The starting design was a nanobody (VHH) that sat across helices, a loop and a strand of its target, an antibiotic biosynthesis monooxygenase from Paracoccaceae. All structures here were modeled, and every effect on binding is a prediction drawn from them, not a measurement.

Target sequence: MSTQPATITAEGAGPVLEIVTFRLLDGTDEAAFLTAAAGTEALLRERGSLVRRALVRDADGLWTDVVEWTSIEAAMAAAEAVMSHPDFAPFGAMIDPGTVTMRHAPIRWRMD

Starting design: QVQLQESGGGLVQAGGSLRLSCAASGTIDPFYIDGWYRQAPGKQREWVAGIGGWGGIGYADFVKGRFTISRDNAKNTVFLQMNSLKPEDTAVYYCNRRSFYEGNVDSPWGKGTQVTVSS

Modelled complex:
């Protein structure tokens, strides 16, 4: 039996994966950072366009925040809404802006 | 396209202060990072300080405690307050905005503003 991917999206439309890598400022407590990240959850869900999120860290201390949005337009609208929001500020303040990379990629295939 | 214009450089004695300005105009990107960079003759351009659109701030080790980056959102202007200046800080200073929704973005470098610190 061939199990096709549950979702194949049209190129240039539909869900995107937002991938942000960064390091924390020197001396940042990880438990405090995770608490601040959890504090962003309600804000990010408010617009209804967040599909899923995972915040991960490798052994070298490089963090990656992976977020699936329903569209690139949804990702941009969320970014505009949250950048100056007080619930985002504690999370964002711990990130070293000199280390940030970000990209978006349309999802061409996925499975759950 | 975002345009950035630097100003505020000059000649100052060691131990003195200067405040640089970076006025931004043009493209709206909801996620960006503004940075100050400097380049002394014969050296590579190096990052000095950064401020994200979200307000996060970072500094290179060689300027921590002496320089302060800030932003005035109403004027769309980023500042670099430079205190306790040393002759080693002599360089042309540039500002640059990195934008991420168009992939890796090379913002055009401006002419910069000369900072000269005499001993």
């Amino acid at each position: 039996m061939s199990t096709q991917p549950a979702t194949i999206t049209a190129e240039g439309a539909g869900p995107v994966l937002e991938i942000v890598t960064f390091r924390l400022l020197d001396g940042t407590d990880e438990a405090a950072f995770l608490t601040a990240a959890a504090g962003t959850e309600a804000l990010l869900r408010e617009r209804g366009s967040l599909v899923r999120r995972a915040l991960v860290r490798d052994a070298d201390g490089l963090w990656t925040d992976v977020v699936e949005w329903t569209s690139i337009e949804a990702a941009m609208a969320a970014a505009e809404a949250v950048m100056s929001h007080p619930d985002f500020a504690p999370f964002g303040a711990m990130i070293d802006p000199g280390t940030v990379t970000m990209r978006h990629a349309p999802i061409r295939w996925r499975m759950d | 396209q975002v345009q950035l214009q630097e100003s505020g450089g000059g000649l100052v004695q060691a131990g003195g202060s200067l405040r640089l300005s970076c006025a931004a105009s043009g493209t709206i990107d909801p996620f960006y990072i503004d940075g100050w960079y400097r380049q002394a003759p014969g050296k590579q351009r190096e990052w000095v300080a950064g401020i994200g659109g979200w307000g996060g701030i970072g500094y290179a080790d060689f300027v921590k405690g002496r320089f302060t980056i800030s932003r005035d959102n109403a004027k769309n202007t980023v500042f670099l307050q430079m205190n306790s200046l040393k002759p080693e800080d002599t360089a042309v200073y540039y500002c640059n905005r990195r934008s991420f929704y168009e992939g890796n973005v090379d913002s055009p470098w401006g002419k910069g503003t000369q900072v000269t610190v005499s001993s």

Numbering runs sequentially along each chain, without an antibody scheme. In the binder's CDR1, Pro30 and Phe31 rested on the target helix bearing Met76 and Met83. From CDR2, Trp54 lay among target Met83, Phe88, Gly92, Pro97 and Val100. In CDR3, Arg98, Phe100 and Tyr101 followed the target strand from Val100 to His104.

The first variant changed binder glycine 56 to asparagine and glutamate 102 to asparagine. Gly56 had grazed target Gly92 and Pro97, while Glu102 had no consistent partner. The pair was predicted to weaken binding greatly. No reliable pose emerged, so contacts could not explain the loss, and the starting design was kept.

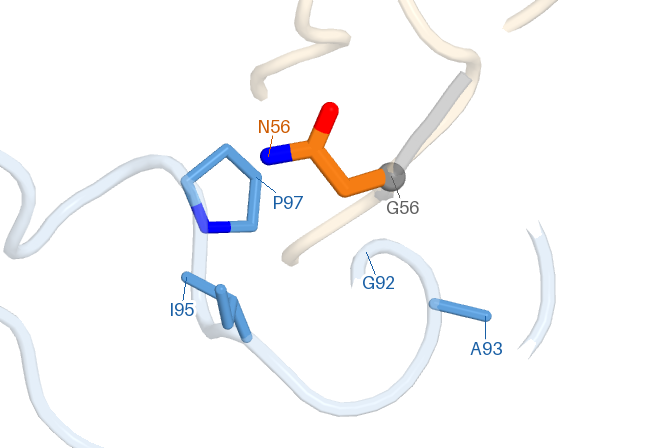
Glycine 56 to asparagine, overlaid on the earlier pose, with the old residue gray, the new orange, and target Gly92, Ala93, Ile95 and Pro97 blue. Each close-up shows one of several predicted models, with close polar atoms joined by dashes; the text counts only contacts that most of the models share.

Glutamate 102 to asparagine was then paired with aspartate 29 to glycine. Neither binder residue had held a stable contact with the target. This combination was computed to be highly unfavorable, and the binder could not be placed with confidence. Suspicion fell on the mutation shared with the previous variant, though it was never tested alone.

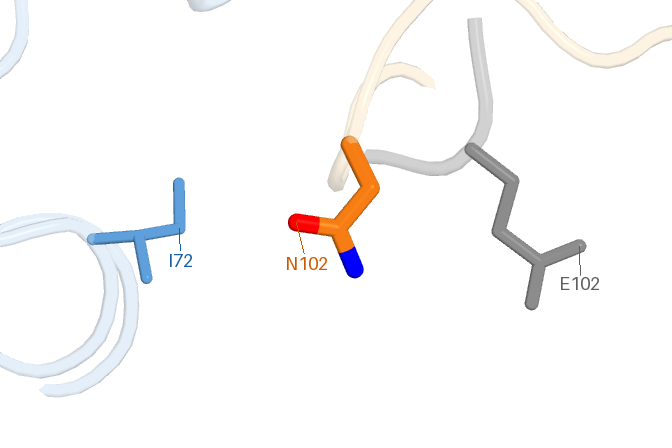
Glutamate 102 to asparagine, shown with target Ile72.

Next, aspartate 29 to glycine came with proline 30 to isoleucine. Only Pro30 had touched the target, at Met76, Ala79 and Glu80. The variant was predicted to strengthen binding and became the best design so far, carrying both mutations forward. Ile30 lay against target Ala79 and Glu80, and Gly29 remained free. With no new partners gained, one possible explanation is that a more flexible CDR1 settled more easily on the helix.

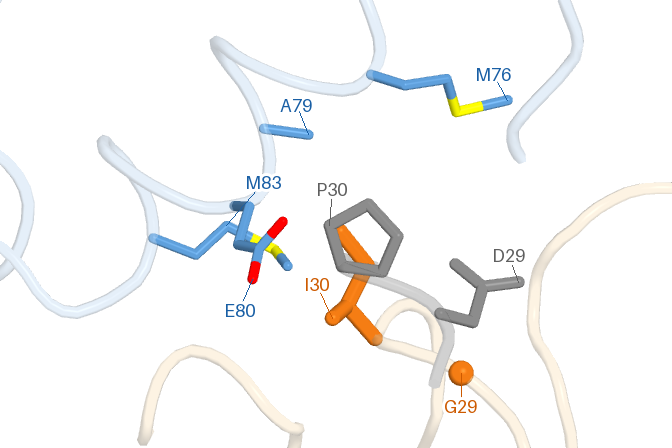
Proline 30 to isoleucine and aspartate 29 to glycine, with target Met76, Ala79, Glu80 and Met83.

On that background, CDR2 received tryptophan 54 to tyrosine and glycine 56 to asparagine. Trp54 had covered its largely hydrophobic patch and hydrogen-bonded to the backbone of target Gly92, which Gly56 only brushed. The mutations were expected to hurt badly. The binder shifted, and Tyr54 kept only target Phe88 and Gly92. Asn56 touched target Ala93 and bonded to the backbones of Gly92 and Ile95, apparently too little to make up for the larger ring.

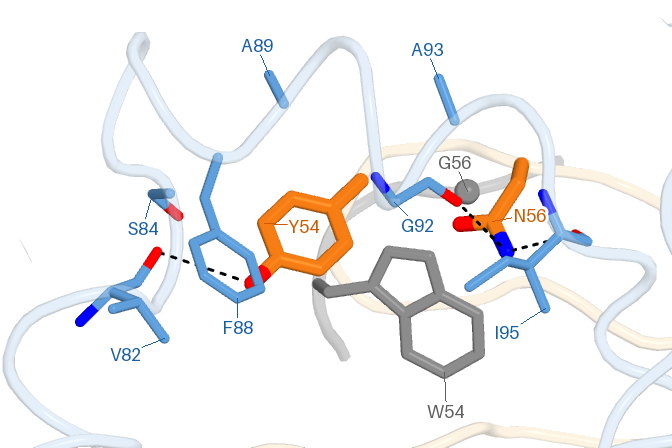
Tryptophan 54 to tyrosine and glycine 56 to asparagine, with target residues including Phe88, Gly92, Ala93 and Ile95.

Another variant combined phenylalanine 31 to leucine with glycine 58 to arginine. Phe31 had contacted target Met76, Ala79, Met83 and Met102, whereas Gly58 scarcely reached Leu25 and Pro97. Predicted binding was essentially unchanged, and neither mutation was kept. Leu31 retained only target Met102, while Arg58 lay against Leu25, Asp96 and Pro97 and formed a salt bridge with Asp96. A gain at the loop may have offset a loss at the helix.

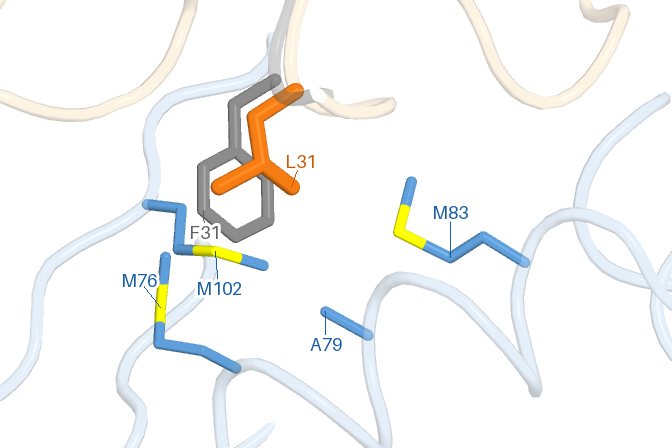
Phenylalanine 31 to leucine, with target Met76, Ala79, Met83 and Met102.

Phenylalanine 31 to proline and tryptophan 54 to glutamine together replaced the two rings that met at target Met83. Binding was predicted to weaken sharply. The variant had no dependable pose, but losing so much nonpolar surface against a methionine-rich site was a plausible cause.

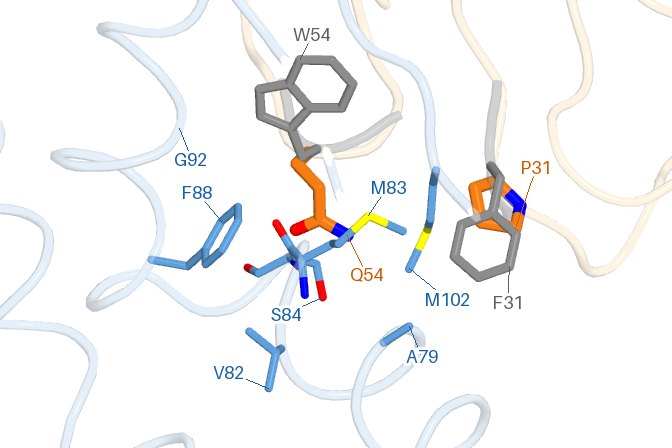
Tryptophan 54 to glutamine and phenylalanine 31 to proline, overlaid on the earlier pose near target Met83, Phe88 and Met102.

In CDR3, arginine 98 to tyrosine accompanied tyrosine 101 to asparagine. Arg98 had skimmed target Pro97 through Val100. Tyr101 had rested on target Met76, Met102, Arg103 and His104, hydrogen-bonding to the histidine's side chain and backbone. The result was computed to be very unfavorable. Placement became uncertain, perhaps because asparagine was too short to span the tyrosine's site, though either mutation could have been responsible.

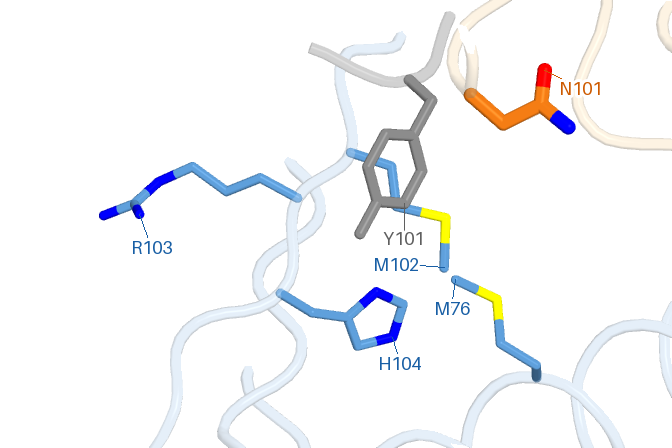
Tyrosine 101 to asparagine, overlaid on the earlier pose with target Met76, Met102, Arg103 and His104.

Glycine 56 to glutamine was tried with valine 105 to threonine. Gly56 had sat close to target Gly92 and Pro97, and Val105 had no regular contact. These mutations were expected to hurt considerably and left no trustworthy pose. Position 56 may have needed glycine's small size or backbone freedom.

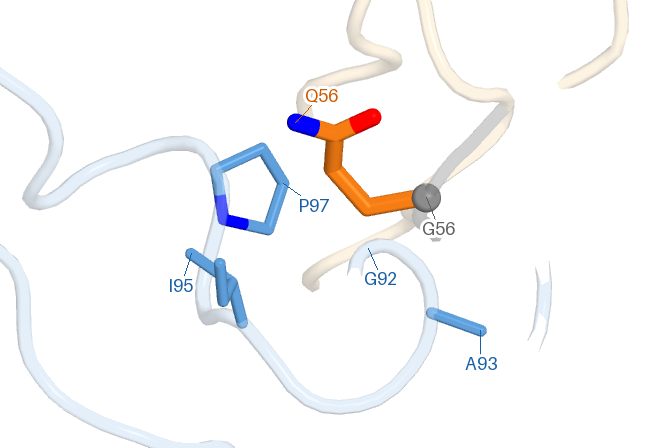
Glycine 56 to glutamine, with target Gly92, Ala93, Ile95 and Pro97.

The next variant carried isoleucine 30 to valine and tyrosine 101 to tryptophan. Ile30 had touched target Ala79 and Glu80, and Tyr101 had bridged Met76 and the strand. A large weakening of binding was predicted, with no settled pose. Tryptophan is aromatic too, but its bulk and lack of a hydroxyl may have suited the site poorly.

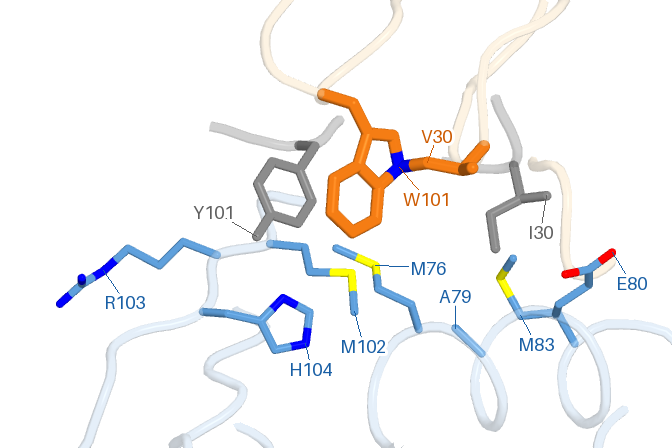
Tyrosine 101 to tryptophan and isoleucine 30 to valine, overlaid on the earlier pose near target Met76, Glu80 and His104.

Isoleucine 30 to methionine was coupled with glycine 52 to aspartate. Ile30 had leaned on the target helix, while Gly52 lightly met target Pro97. The pair was computed to be strongly unfavorable. Its contacts could not be read reliably, although a carboxylate would probably be costly to bury beside a nonpolar proline.

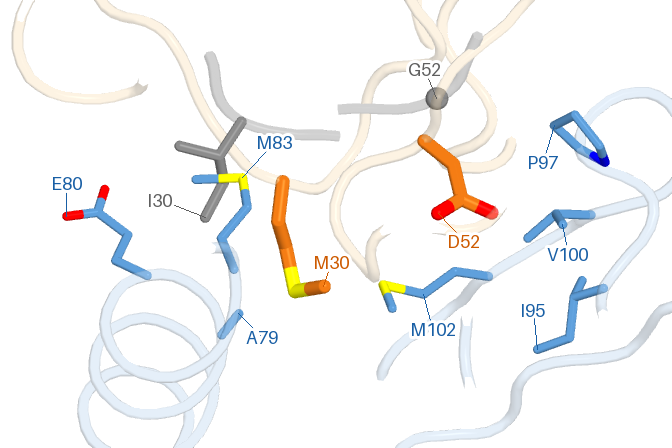
Isoleucine 30 to methionine and glycine 52 to aspartate, with target residues including Glu80, Met83, Pro97 and Val100.

Isoleucine 30 to tryptophan and tyrosine 101 to phenylalanine again altered the residues facing target Glu80 and His104, respectively. Together they were expected to hurt substantially. Trp30 touched target Met76 and Glu80, and Phe101 reached Ile72, Ala75 and Ala79 but made no hydrogen bonds to His104. Binder Phe100 also lost its backbone hydrogen bond with target Met102. New packing appeared elsewhere, but seemingly could not replace the bonds that aligned CDR3 with the strand.

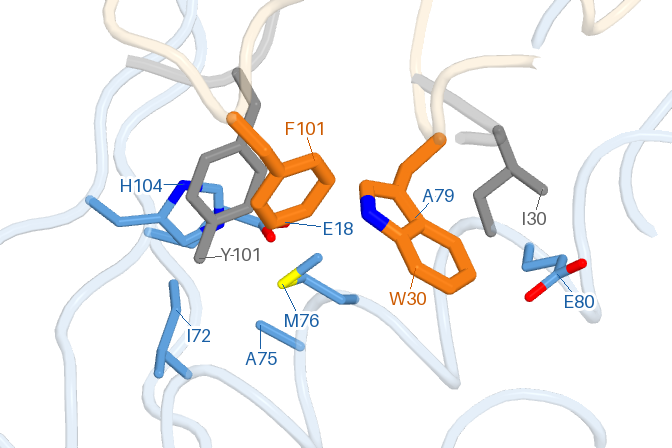
Tyrosine 101 to phenylalanine and isoleucine 30 to tryptophan near target Met76, Glu80 and His104, with the old binder overlaid on the new pose.

Glycine 53 to serine and valine 105 to isoleucine changed two binder positions without persistent target contacts. This variant was computed to be favorable, and both mutations entered the best design so far. Ser53 just reached target Met83, and Ile105 still had no partner. The contacts offered little explanation, though subtle effects on loop shape were possible.

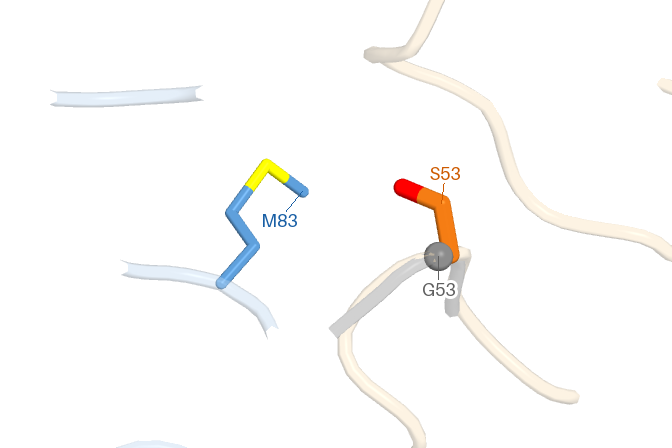
Glycine 53 to serine, with target Met83.

From there, glycine 56 to tyrosine was combined with glycine 58 to valine. Both glycines had brushed target Pro97, with Gly56 also near Gly92 and Gly58 near Leu25. Binding was predicted to weaken severely, and no convincing pose was found. Every replacement of Gly56 had now accompanied a large loss, suggesting little tolerance for a side chain, although each came with another mutation.

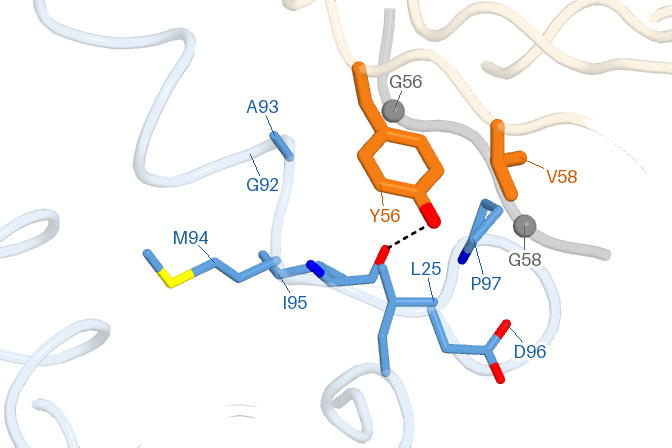
Glycine 56 to tyrosine and glycine 58 to valine, with target Leu25 and Gly92 through Pro97.

Arginine 98 to glutamine came with phenylalanine 100 to asparagine. Arg98 had hydrogen-bonded to the backbone of target Pro97, and Phe100 had covered target Val100 and Met102. The change was computed to be markedly unfavorable. Gln98 made no lasting contact, while Asn100 preserved the backbone bond to target Met102 but packed only against Val100. Backbone pairing alone was apparently insufficient without the arginine's reach, the aromatic ring, or both.

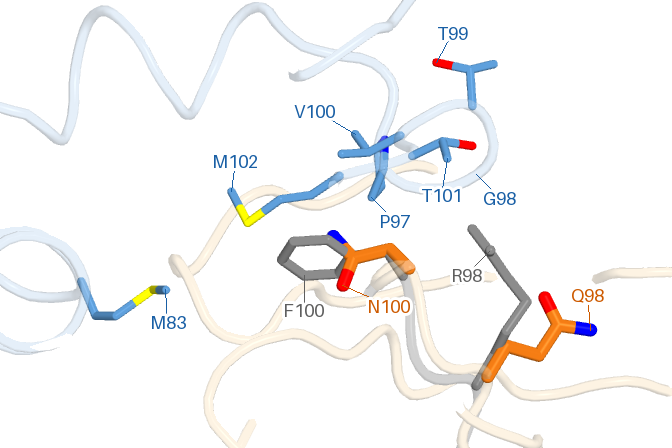
Phenylalanine 100 to asparagine and arginine 98 to glutamine, with target Met83 and Pro97 through Met102.

Another variant joined isoleucine 30 to leucine with phenylalanine 100 to tyrosine. Ile30 had contacted target Ala79 and Glu80, and Phe100 had lain on Val100 and Met102. These mutations were expected to hurt a great deal. The pose was too uncertain to show why, but an added hydroxyl in a hydrophobic spot or altered branching against the helix might have spoiled the fit.

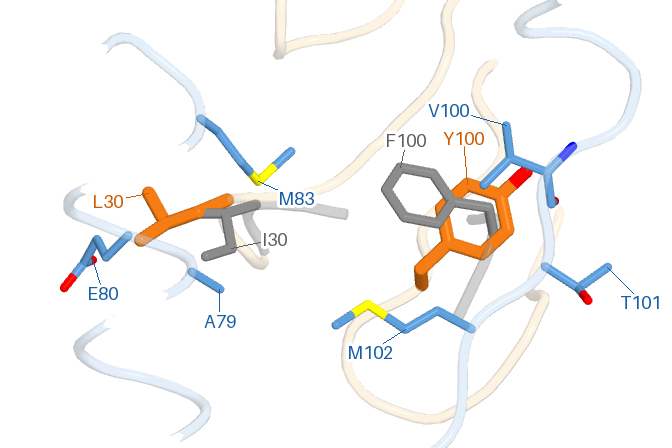
Phenylalanine 100 to tyrosine and isoleucine 30 to leucine, overlaid on the earlier pose near target Glu80, Val100 and Met102.

Isoleucine 57 to glutamine was tested alongside tyrosine 101 to isoleucine. Ile57 had grazed target Leu25 and Pro97, while Tyr101 had packed between helix and strand and bonded to His104. The variant was predicted to weaken binding greatly. Gln57 kept the same light contacts, but Ile101 disengaged, and binder Phe100 and Glu102 both lost backbone hydrogen bonds to target Met102. This suggested that the tyrosine held its neighbors against the strand.

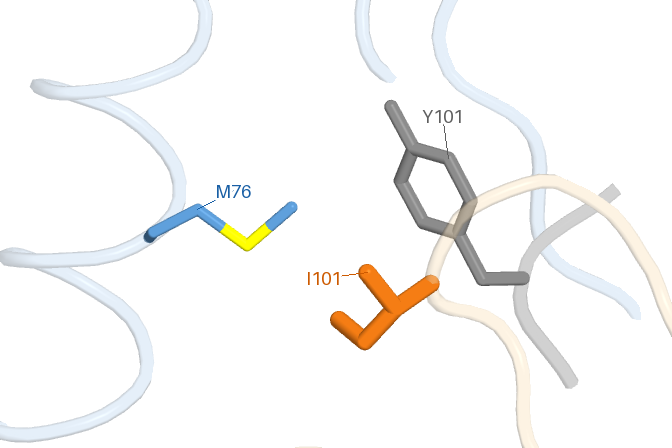
Tyrosine 101 to isoleucine near target Met76, with the old binder overlaid on the new pose.

Glycine 50 to phenylalanine was paired with glycine 58 to lysine. Both glycines had made only glancing contact with target Pro97, and Gly58 with Leu25 as well. The pair was expected to help, and this became the best design so far. Phe50 covered target Pro97 and Gly98. Lys58 lay along Leu25, Asp96 and Pro97 and formed a salt bridge with Asp96, as arginine had earlier. Binder Arg98 also gained a bond to the backbone of target Gly98, and binder Asp61 no longer sat near the like-charged target Asp26. Filling space and matching charge probably contributed, but their shares could not be separated.

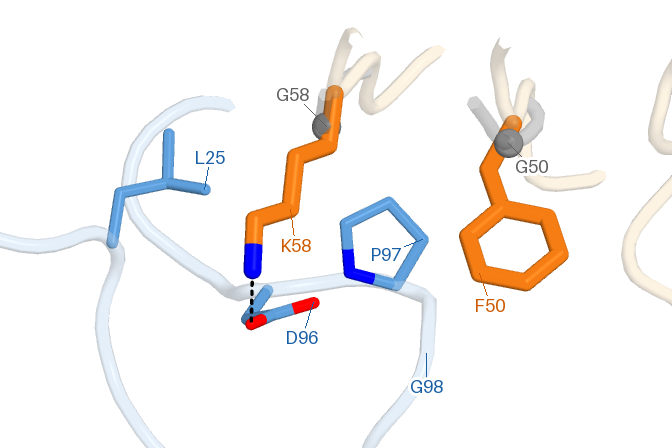
Glycine 58 to lysine and glycine 50 to phenylalanine, with target Leu25, Asp96, Pro97 and Gly98.

That design then received isoleucine 33 to tryptophan and arginine 98 to methionine. Ile33 had rested on target Pro97, and Arg98 had bonded to the backbones of Pro97 and Gly98. The outcome was computed to be highly unfavorable. The binder moved, Trp33 met target Gly98, and Met98 had no stable partner. Methionine's side chain cannot donate hydrogen bonds, and tryptophan may have crowded the loop.

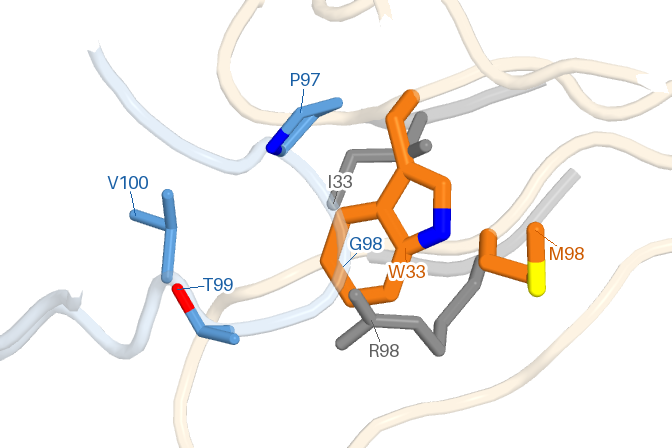
Isoleucine 33 to tryptophan and arginine 98 to methionine, with target Pro97 through Val100.

The best design overall carried aspartate 29 to glycine, proline 30 to isoleucine, glycine 50 to phenylalanine, glycine 53 to serine, glycine 58 to lysine and valine 105 to isoleucine. Together these were predicted to strengthen binding greatly over the start, and the interface was modeled with confidence.

Final design: QVQLQESGGGLVQAGGSLRLSCAASGTIGIFYIDGWYRQAPGKQREWVAFIGSWGGIKYADFVKGRFTISRDNAKNTVFLQMNSLKPEDTAVYYCNRRSFYEGNIDSPWGKGTQVTVSS

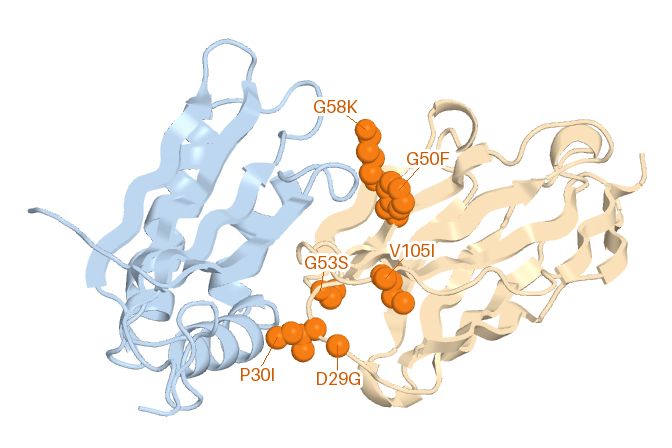
The final complex, with the target pale blue, the binder pale orange, and side chains that differ from the start as orange spheres.

Against this target, the predictions favored aromatic side chains on the methionine-rich surface: binder Phe31 on the helix, Trp54 beside target Met83 and Phe88, and Phe100 and Tyr101 along the strand. They also favored a CDR3 held by hydrogen bonds, from binder Arg98 to the target loop backbone, from Tyr101 to target His104, and from the backbones of Phe100 and Glu102 to target Met102. In the final model, binder Glu102 also formed a salt bridge with target Arg103. Around target Pro97, the preferred binder offered nonpolar packing from Ile33 and Phe50, plus a long, positive side chain at position 58 for target Asp96. At the helix it offered Ile30, next to a flexible Gly29.

The predictions argued against replacing binder Gly56, putting a negative charge at position 52, giving up Arg98 or Glu102, or exchanging Ile30, Trp54, Phe100 or Tyr101 even for close relatives. Because mutations always came in pairs, each of these preferences for a single position remains an inference.